# An arginine loop between two glycines: redesigning a minibinder for a putative Sporocytophaga lipoprotein

## The loop and the strands around it

The most distinctive residue of this site is an arginine held between two glycines on an exposed loop. Its long, positively charged side chain invites acidic partners, while the glycines on either side leave the backbone open to hydrogen bonding. The target is a putative lipoprotein from Sporocytophaga, and the sequence used may be only one of its domains. The binder is a 92-residue minibinder. Every structure and binding outcome described here was computed by a prediction model; none was measured.

Target sequence: MACSKPEKKELSISDFETKIKSDMDYYSMVETFGKPSKDIGRGIHIYVYELKDSTKMLVGFTDKVLYAKQINRKEEIVKDLLVGN

Starting binder sequence: SMSIEEAIKKIKEAAKKRDKKELIALVKELIDLLKKANEKKPDKDIKKLIKSGKGILAHLLDPNAENEDMPFVIQIEEVVAWANLVEKKIKQ

Predicted starting complex, target first:
Amino acid sequence: MACSKPEKKELSISDFETKIKSDMDYYSMVETFGKPSKDIGRGIHIYVYELKDSTKMLVGFTDKVLYAKQINRKEEIVKDLLVGN
Amino acid sequence: SMSIEEAIKKIKEAAKKRDKKELIALVKELIDLLKKANEKKPDKDIKKLIKSGKGILAHLLDPNAENEDMPFVIQIEEVVAWANLVEKKIKQ
Repeated sequence: MACSKPEKKELSISDFETKIKSDMDYYSMVETFGKPSKDIGRGIHIYVYELKDSTKMLVGFTDKVLYAKQINRKEEIVKDLLVGN
Repeated sequence: SMSIEEAIKKIKEAAKKRDKKELIALVKELIDLLKKANEKKPDKDIKKLIKSGKGILAHLLDPNAENEDMPFVIQIEEVVAWANLVEKKIKQ
């Protein structure tokens, strides 16, 4: 009802840099960042967040966050926030 | 033929080259290797990885994926993430 988180719609890369963690479950992710704009994965979840600078955050997810990568408009990965490279 | 570890390495190399045909072939091969491993020693995590791999393969083969935002970047990211999960499992 009135308690939904209506406005995390202007997300920045800094919000993800400071708050994203590899062990977040879906509830924690949505509580922190709001609902993703879509899920484009088929084998695993890949949640998409639109960022203020017109880049996108791709969040790989199974039952918890696996990775978070910022993609620019040229489809280049410009940041990889949850390293295991 | 090829080991699971070799398949993972080749998948990561093909992903860097953005070689879709090679990725499809390697994903099929890794799925088959996981099925053989699961037949020899049944494992819930391997079963989940096989299921995820089949979903990734279906995505790679879907002609409608070209109509999605950033479709090939997403297909590559799915494959690499899955390969990393397989690698983590086999090193346990």

The arginine is R42 of the target, flanked by G41 and G43, with I40 and I44 just beyond. Nearby strands supply lysines (K38, K56, K69) and a greasy surface that includes L58, Y67 and I71, and E75 lies in a loop at the edge.

In the starting model, the binder met this site with helix 3, helix 4 and the loop joining them. On helix 3, the S52 side chain hydrogen-bonded to the backbone of G43, and H59 lay against R42. In the loop, D62 and E68 formed salt bridges with R42, and D69 did so with K38 and K56. On helix 4, E77 paired with K69, while E78 sat over G41 and I46 and hydrogen-bonded to the backbone of R42 and G43.

## Helix 4 beside Y67 and E75

Trial 1 made the substitution A81M. A81 sits on helix 4, where its small methyl group rested against the target's Y67. A81M was evaluated for its effect on binding to the target, and the predicted call is unfavorable, by a plain margin. The model could not place M81 reliably, so its contacts are unknown. A likely reason is size: methionine is much longer than alanine and may not fit the space beside the tyrosine ring. The starting design remained the template.

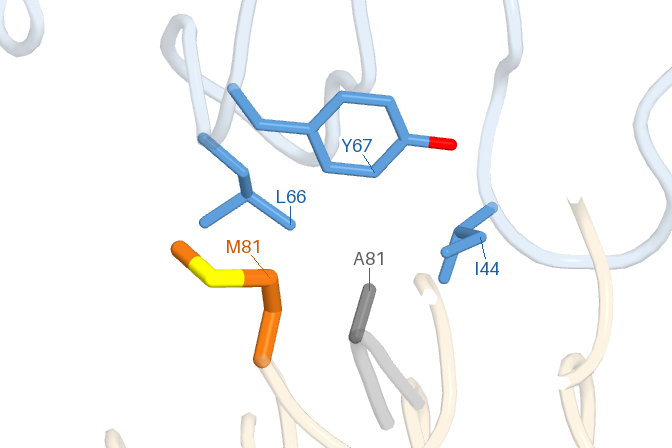
Close-up of A81M with target residues I44, L66 and Y67; the old side chain is gray, the new one orange and the target blue. Here and below, any dashes link polar atoms that lie close in one sampled model; a bond that most other predictions lack is treated as absent in the text.

Trial 2 made the substitution V73T, also on helix 4, where V73 lay against the target's E75. The predicted effect of V73T on binding is neutral. T73 made only slight contact with E75. Threonine is close to valine in size but more polar, which may be why so little changed. The template stayed as it was.

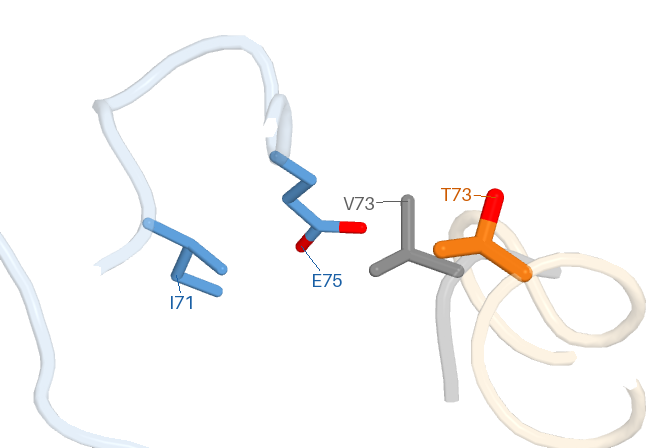
Close-up of V73T with target residues I71 and E75.

## Helix 3 beside R42

Trial 3 combined two helix 3 substitutions, G55I and H59D. G55 only grazed the target's R42 and G43, while H59 lay against R42. Together, G55I and H59D are expected to lower affinity for the target, again plainly. Neither new side chain was placed with confidence. Isoleucine is far bulkier than glycine and may have crowded the loop, but the pair was not separated, so the blame cannot be assigned. Neither change was kept.

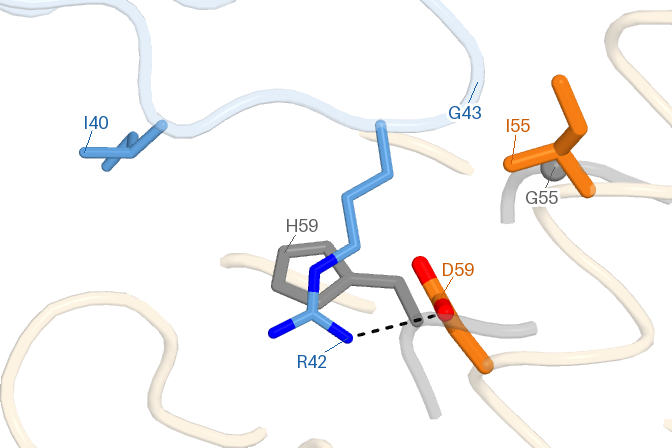
Close-up of G55I and H59D with target residues I40, R42 and G43.

Trial 4 returned to position 59 with H59E, joined by N67T in the loop. H59 still lay against R42, and N67 had no steady contact with the target. In terms of predicted binding, the pair is a plain improvement over the template. E59 kept its place against R42, and T67 brushed E75. Around them, D69 gained contacts with I40 and K56, and M70 gained I40 but lost K56 and I71; the salt bridge from E68 to R42 also disappeared. Removing a histidine, which can carry positive charge, from beside an arginine may have helped, but the trial cannot separate that from N67T. Both substitutions entered the template.

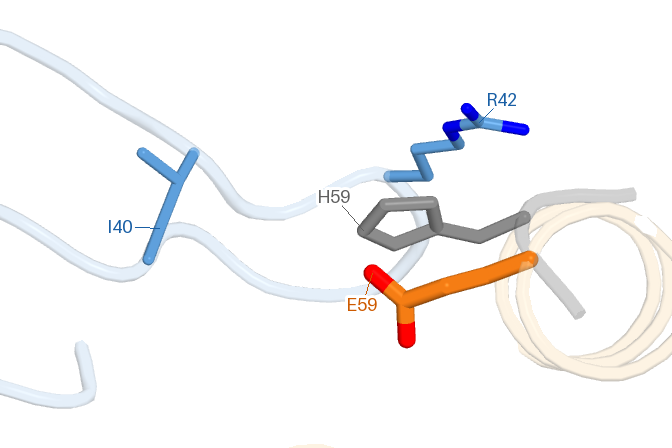
Close-up of H59E with target residues I40 and R42.

## The greasy strand face and the glycine edge

Trial 5 changed two helix 4 residues at once, I74M and A81F. In the new template, I74 nestled against the target's L58, I71 and I77, and A81 still touched Y67. The pair was evaluated for its effect on binding to the target, and the predicted call is strongly unfavorable. Neither M74 nor F81 had a dependable position. Both replacements change the shape of a hydrophobic surface without making it polar, so fit is a more likely problem than greasiness, though the two effects remain entangled. The template was unchanged.

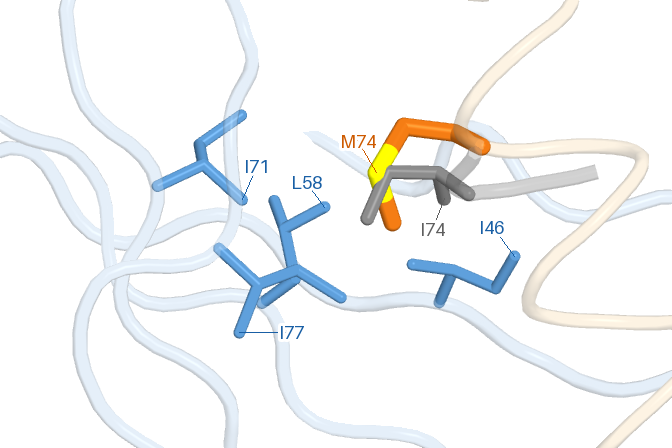
Close-up of I74M with target residues I46, L58, I71 and I77.

Trial 6 made the substitution E59G, removing the side chain that lay against R42. The predicted effect of E59G on binding is neutral. G59 touched R42 only lightly, and D62 lost its packing there too. In exchange, I56 settled against G43, and E78 gained contact with R42 and a hydrogen bond to its backbone. These gains may have offset the losses. E59 stayed in the template.

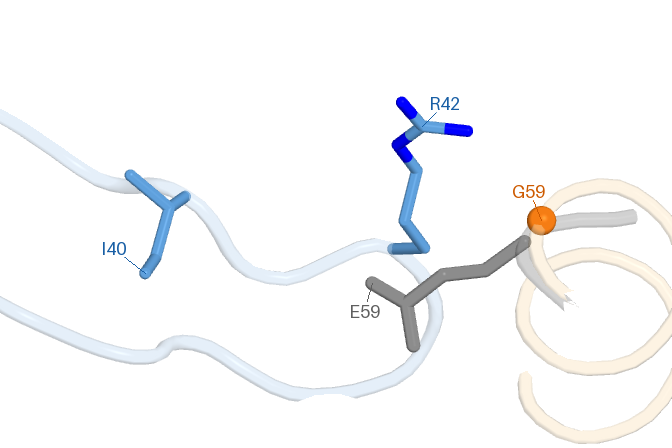
Close-up of E59G with target residues I40 and R42.

Trial 7 made the substitution I56N on helix 3, where I56 made marginal contact with the target's G43. I56N is expected to lower affinity for the target, and by a large amount. N56 could not be placed reliably. Swapping a hydrophobic side chain for a polar amide is a plausible cause, yet so slight a contact does not by itself explain so large a drop. The template kept I56.

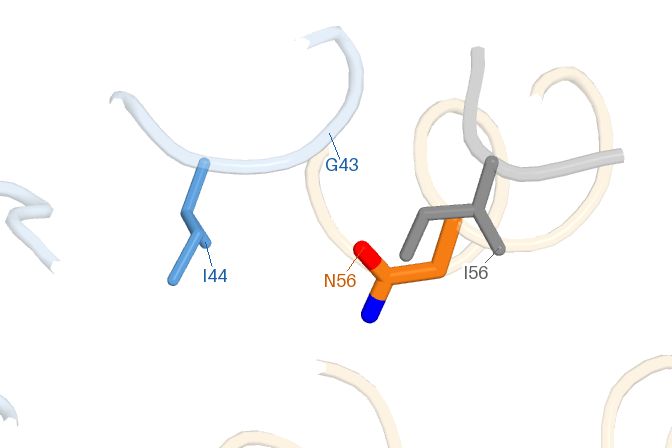
Close-up of I56N with target residues G43 and I44.

## The connecting loop near R42

Trial 8 made the substitution A65G in the loop between the helices, where A65 just reached R42. In terms of predicted binding, A65G is a plain improvement over the template. The contacts do not show why: G65 touched R42 as lightly as alanine had, and E78 even lost its hydrogen bond to the backbone of G43. Glycine's greater flexibility may have let the loop settle better, but that is only an inference. A65G joined the template.

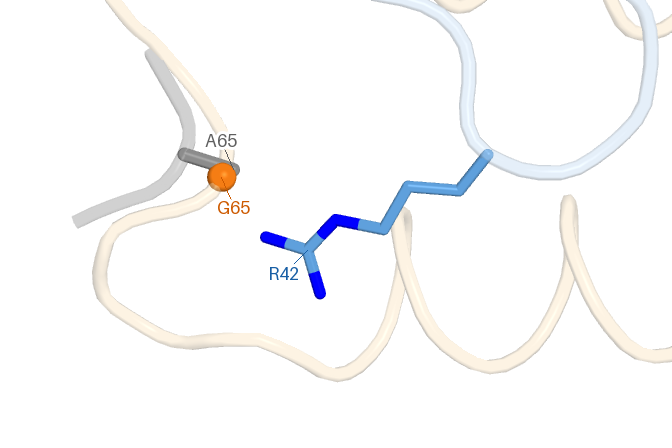
Close-up of A65G with target residue R42.

Trial 9 repeated E59G, now in a template carrying G65. As before, E59 lay against R42. E59G was evaluated for its effect on binding to the target, and this time the predicted call is plainly favorable. G59 only skimmed R42, and D62 lost both its packing and its salt bridge there, while D69 lost its packing on K56. In return, the backbone of G65 hydrogen-bonded to R42, M70 moved against R42, and I56 packed against G43. Since the two templates differed only at position 65, the benefit of G59 appears to depend on G65, perhaps because two small residues leave more room around the arginine. E59G was carried forward.

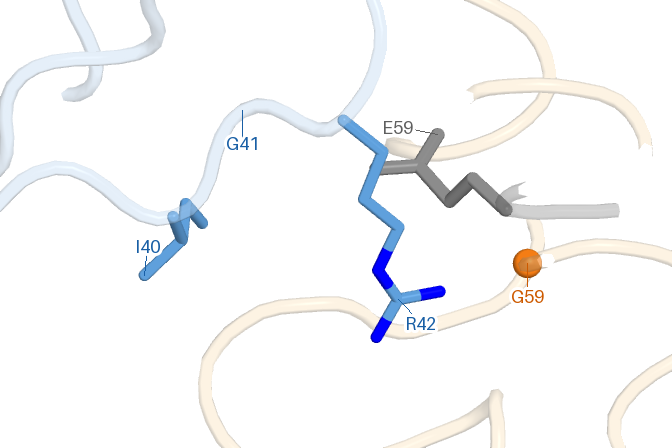
Close-up of E59G in the later template with target residues I40, G41 and R42.

Trial 10 made the substitution L61E near the end of helix 3, where L61 had no steady contact with the target. The predicted effect of L61E on binding is neutral. E61 had no steady contact either, which fits a position away from the interface. The template kept L61.

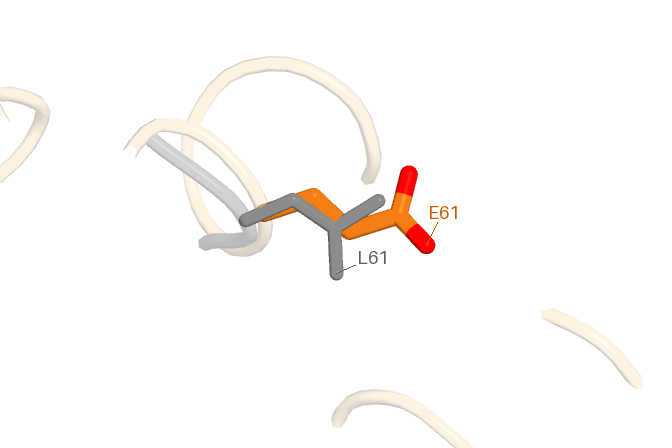
Close-up of L61E, with no target residue close enough to be drawn.

## S52 and E78 at the loop backbone

Trial 11 made the substitution S52T on helix 3. The S52 side chain hydrogen-bonded to the backbone of G43 and packed against the same residue. S52T is expected to lower affinity for the target, by a plain margin. T52 still packed against G43, but the hydrogen bond was gone. Threonine keeps the hydroxyl, so its additional methyl group may have disturbed the close approach. S52 was retained.

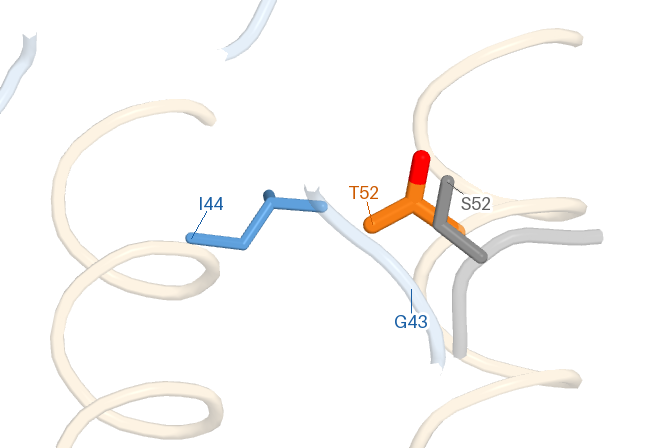
Close-up of S52T with target residues G43 and I44.

Trial 12 made the substitution E78Y on helix 4. E78 was the hub of this region: it packed against G41, R42, I44 and I46, and its side chain hydrogen-bonded to the backbone of R42, G43 and I44. In terms of predicted binding, E78Y is a large step backward from the template. Y78 had no reliable position. Tyrosine is bulky and lacks the carboxylate, so it probably could not replace that network. The template kept E78.

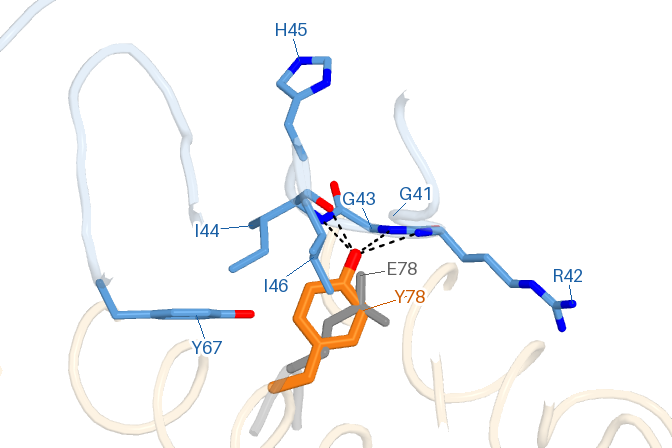
Close-up of E78Y with target residues G41, R42, G43, I44, H45, I46 and Y67.

## Where the loop meets helix 4

Trial 13 made the substitution P71E. P71, at the end of the loop, packed against the target's E75. P71E was evaluated for its effect on binding to the target, and the predicted call is plainly unfavorable. E71 remained against E75, while M70 lost I46 and I74 lost I77. Placing one acidic side chain beside another probably introduced repulsion. P71 stayed.

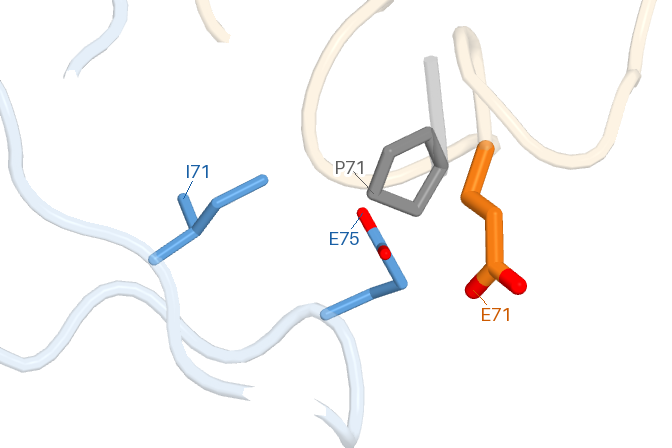
Close-up of P71E with target residues I71 and E75.

Trial 14 made the substitution Q75L in the binder's helix 4, where Q75 made faint contact with the target's R42. The predicted effect of Q75L on binding is strongly negative. L75 touched R42 just as faintly, so the contacts do not explain the size of the loss. The template kept Q75.

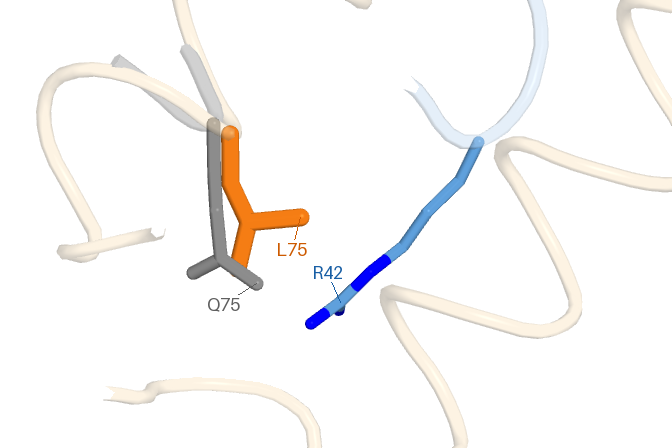
Close-up of Q75L with target residue R42.

Trial 15 made the substitution I74F at the helix 4 residue that filled the space among L58, I71 and I77. I74F is expected to lower affinity for the target, plainly. F74 kept L58 and I71 but exchanged I77 for E75. V73 also lost I77, and D69 lost its salt bridge with K56. The larger aromatic ring probably fit this surface less well than isoleucine. I74 was retained.

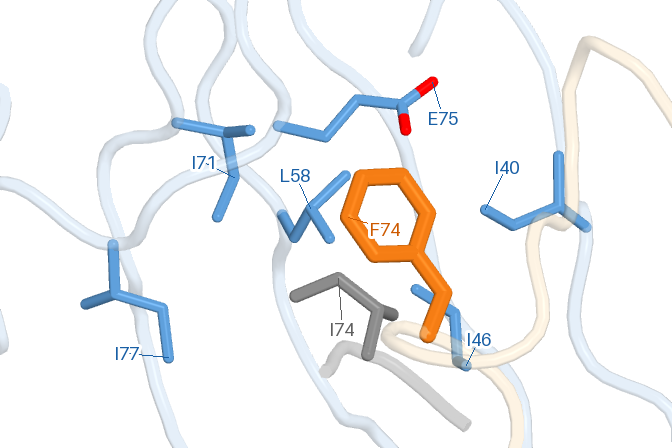
Close-up of I74F with target residues I40, I46, L58, I71, E75 and I77.

## E78 and I56 over the glycine loop

Trial 16 combined I56S on helix 3 with E78L on helix 4. I56 packed against G43, and E78 held its full set of packing contacts and backbone hydrogen bonds. In terms of predicted binding, the pair is a large step backward from the template. Neither replacement was placed with confidence. Leucine cannot form the hydrogen bonds glutamate made, though the share of the loss due to I56S is unknown. Both original residues stayed.

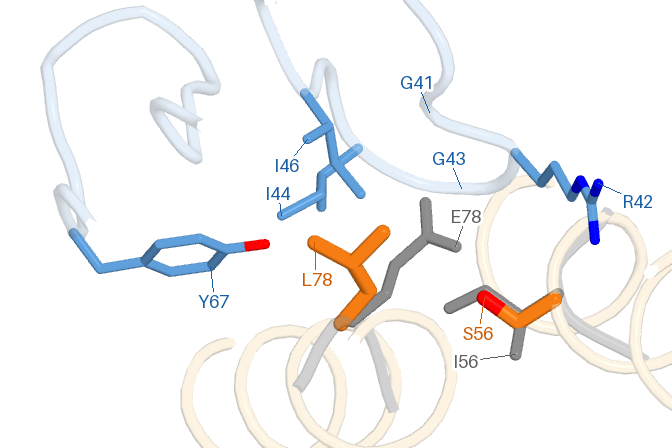
Close-up of E78L and I56S, the variant laid onto the earlier design's pose, with target residues G41, R42, G43, I44, I46 and Y67.

Trial 17 made the substitution E78D, the mildest change tried at this position. E78 again began with its contacts across G41 to I46. E78D was evaluated for its effect on binding to the target, and the predicted call is strongly unfavorable. D78 made only light contact with I44, I46 and Y67, its hydrogen bonds were lost, and I56 no longer packed against G43. Aspartate has the same charge but is shorter, so reach seems to matter as well as charge. The template kept E78.

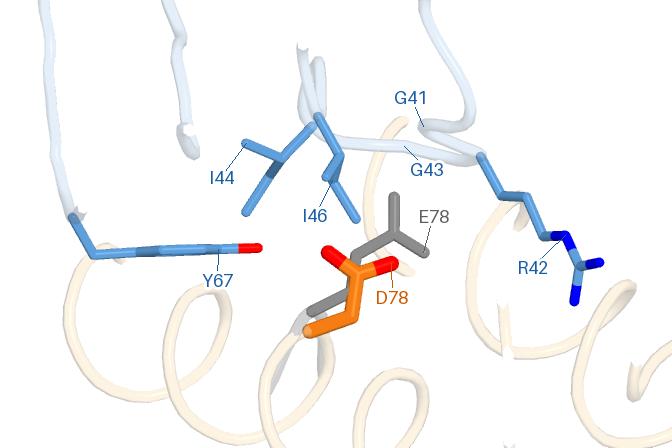
Close-up of E78D with target residues G41, R42, G43, I44, I46 and Y67.

## The finished interface

The best design was the template set in trial 9. It differs from the starting binder by H59G, A65G and N67T, and its predicted binding is far better.

Final binder sequence: SMSIEEAIKKIKEAAKKRDKKELIALVKELIDLLKKANEKKPDKDIKKLIKSGKGILAGLLDPNGETEDMPFVIQIEEVVAWANLVEKKIKQ

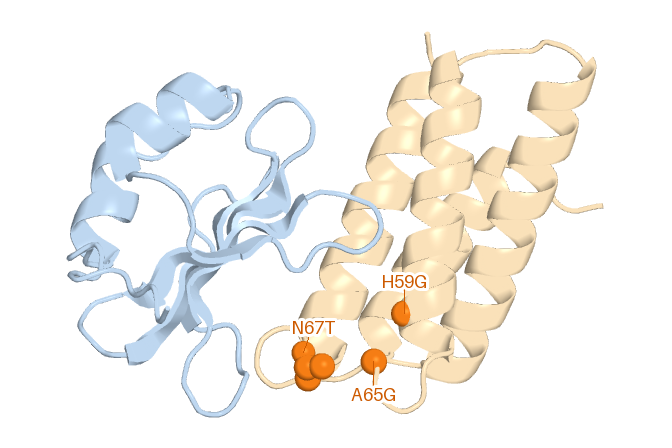
The whole final complex, with the target pale blue, the binder pale orange and the side chains that differ from the start shown as orange spheres.

## What this target wants from a binder

The predictions favor a binder that reads the backbone of the R42 loop closely. Position 78 matters most clearly: it needs a long acidic side chain, since tyrosine and the shorter aspartate each cost a great deal, as did leucine alongside I56S. Position 52 favors serine over threonine. Position 56 favors isoleucine; asparagine was much worse, and serine failed only in company with E78L.

Around R42, small residues are favored at 59 and 65, and they appear to work together: glycine at 59 helped only once 65 was also glycine. The contribution of N67T was never isolated.

Against the strands, position 74 favors isoleucine over phenylalanine, and position 81 favors alanine over methionine. The joint failure of I74M and A81F agrees with this but cannot divide the blame. Position 71 favors proline over an acid beside the target's E75, and Q75 of the binder is best left alone, for reasons the contacts do not reveal. Positions 61 and 73 tolerated the changes tried.

The target's lysines call for acidic partners: in the final model, D69 pairs with K38 and K56, and E77 with K69. Neither was varied, so their importance is inferred. By the same logic, added positive charge is best avoided here; the binder's K88 already lies near the target's K64, a possible weak point that remains untested.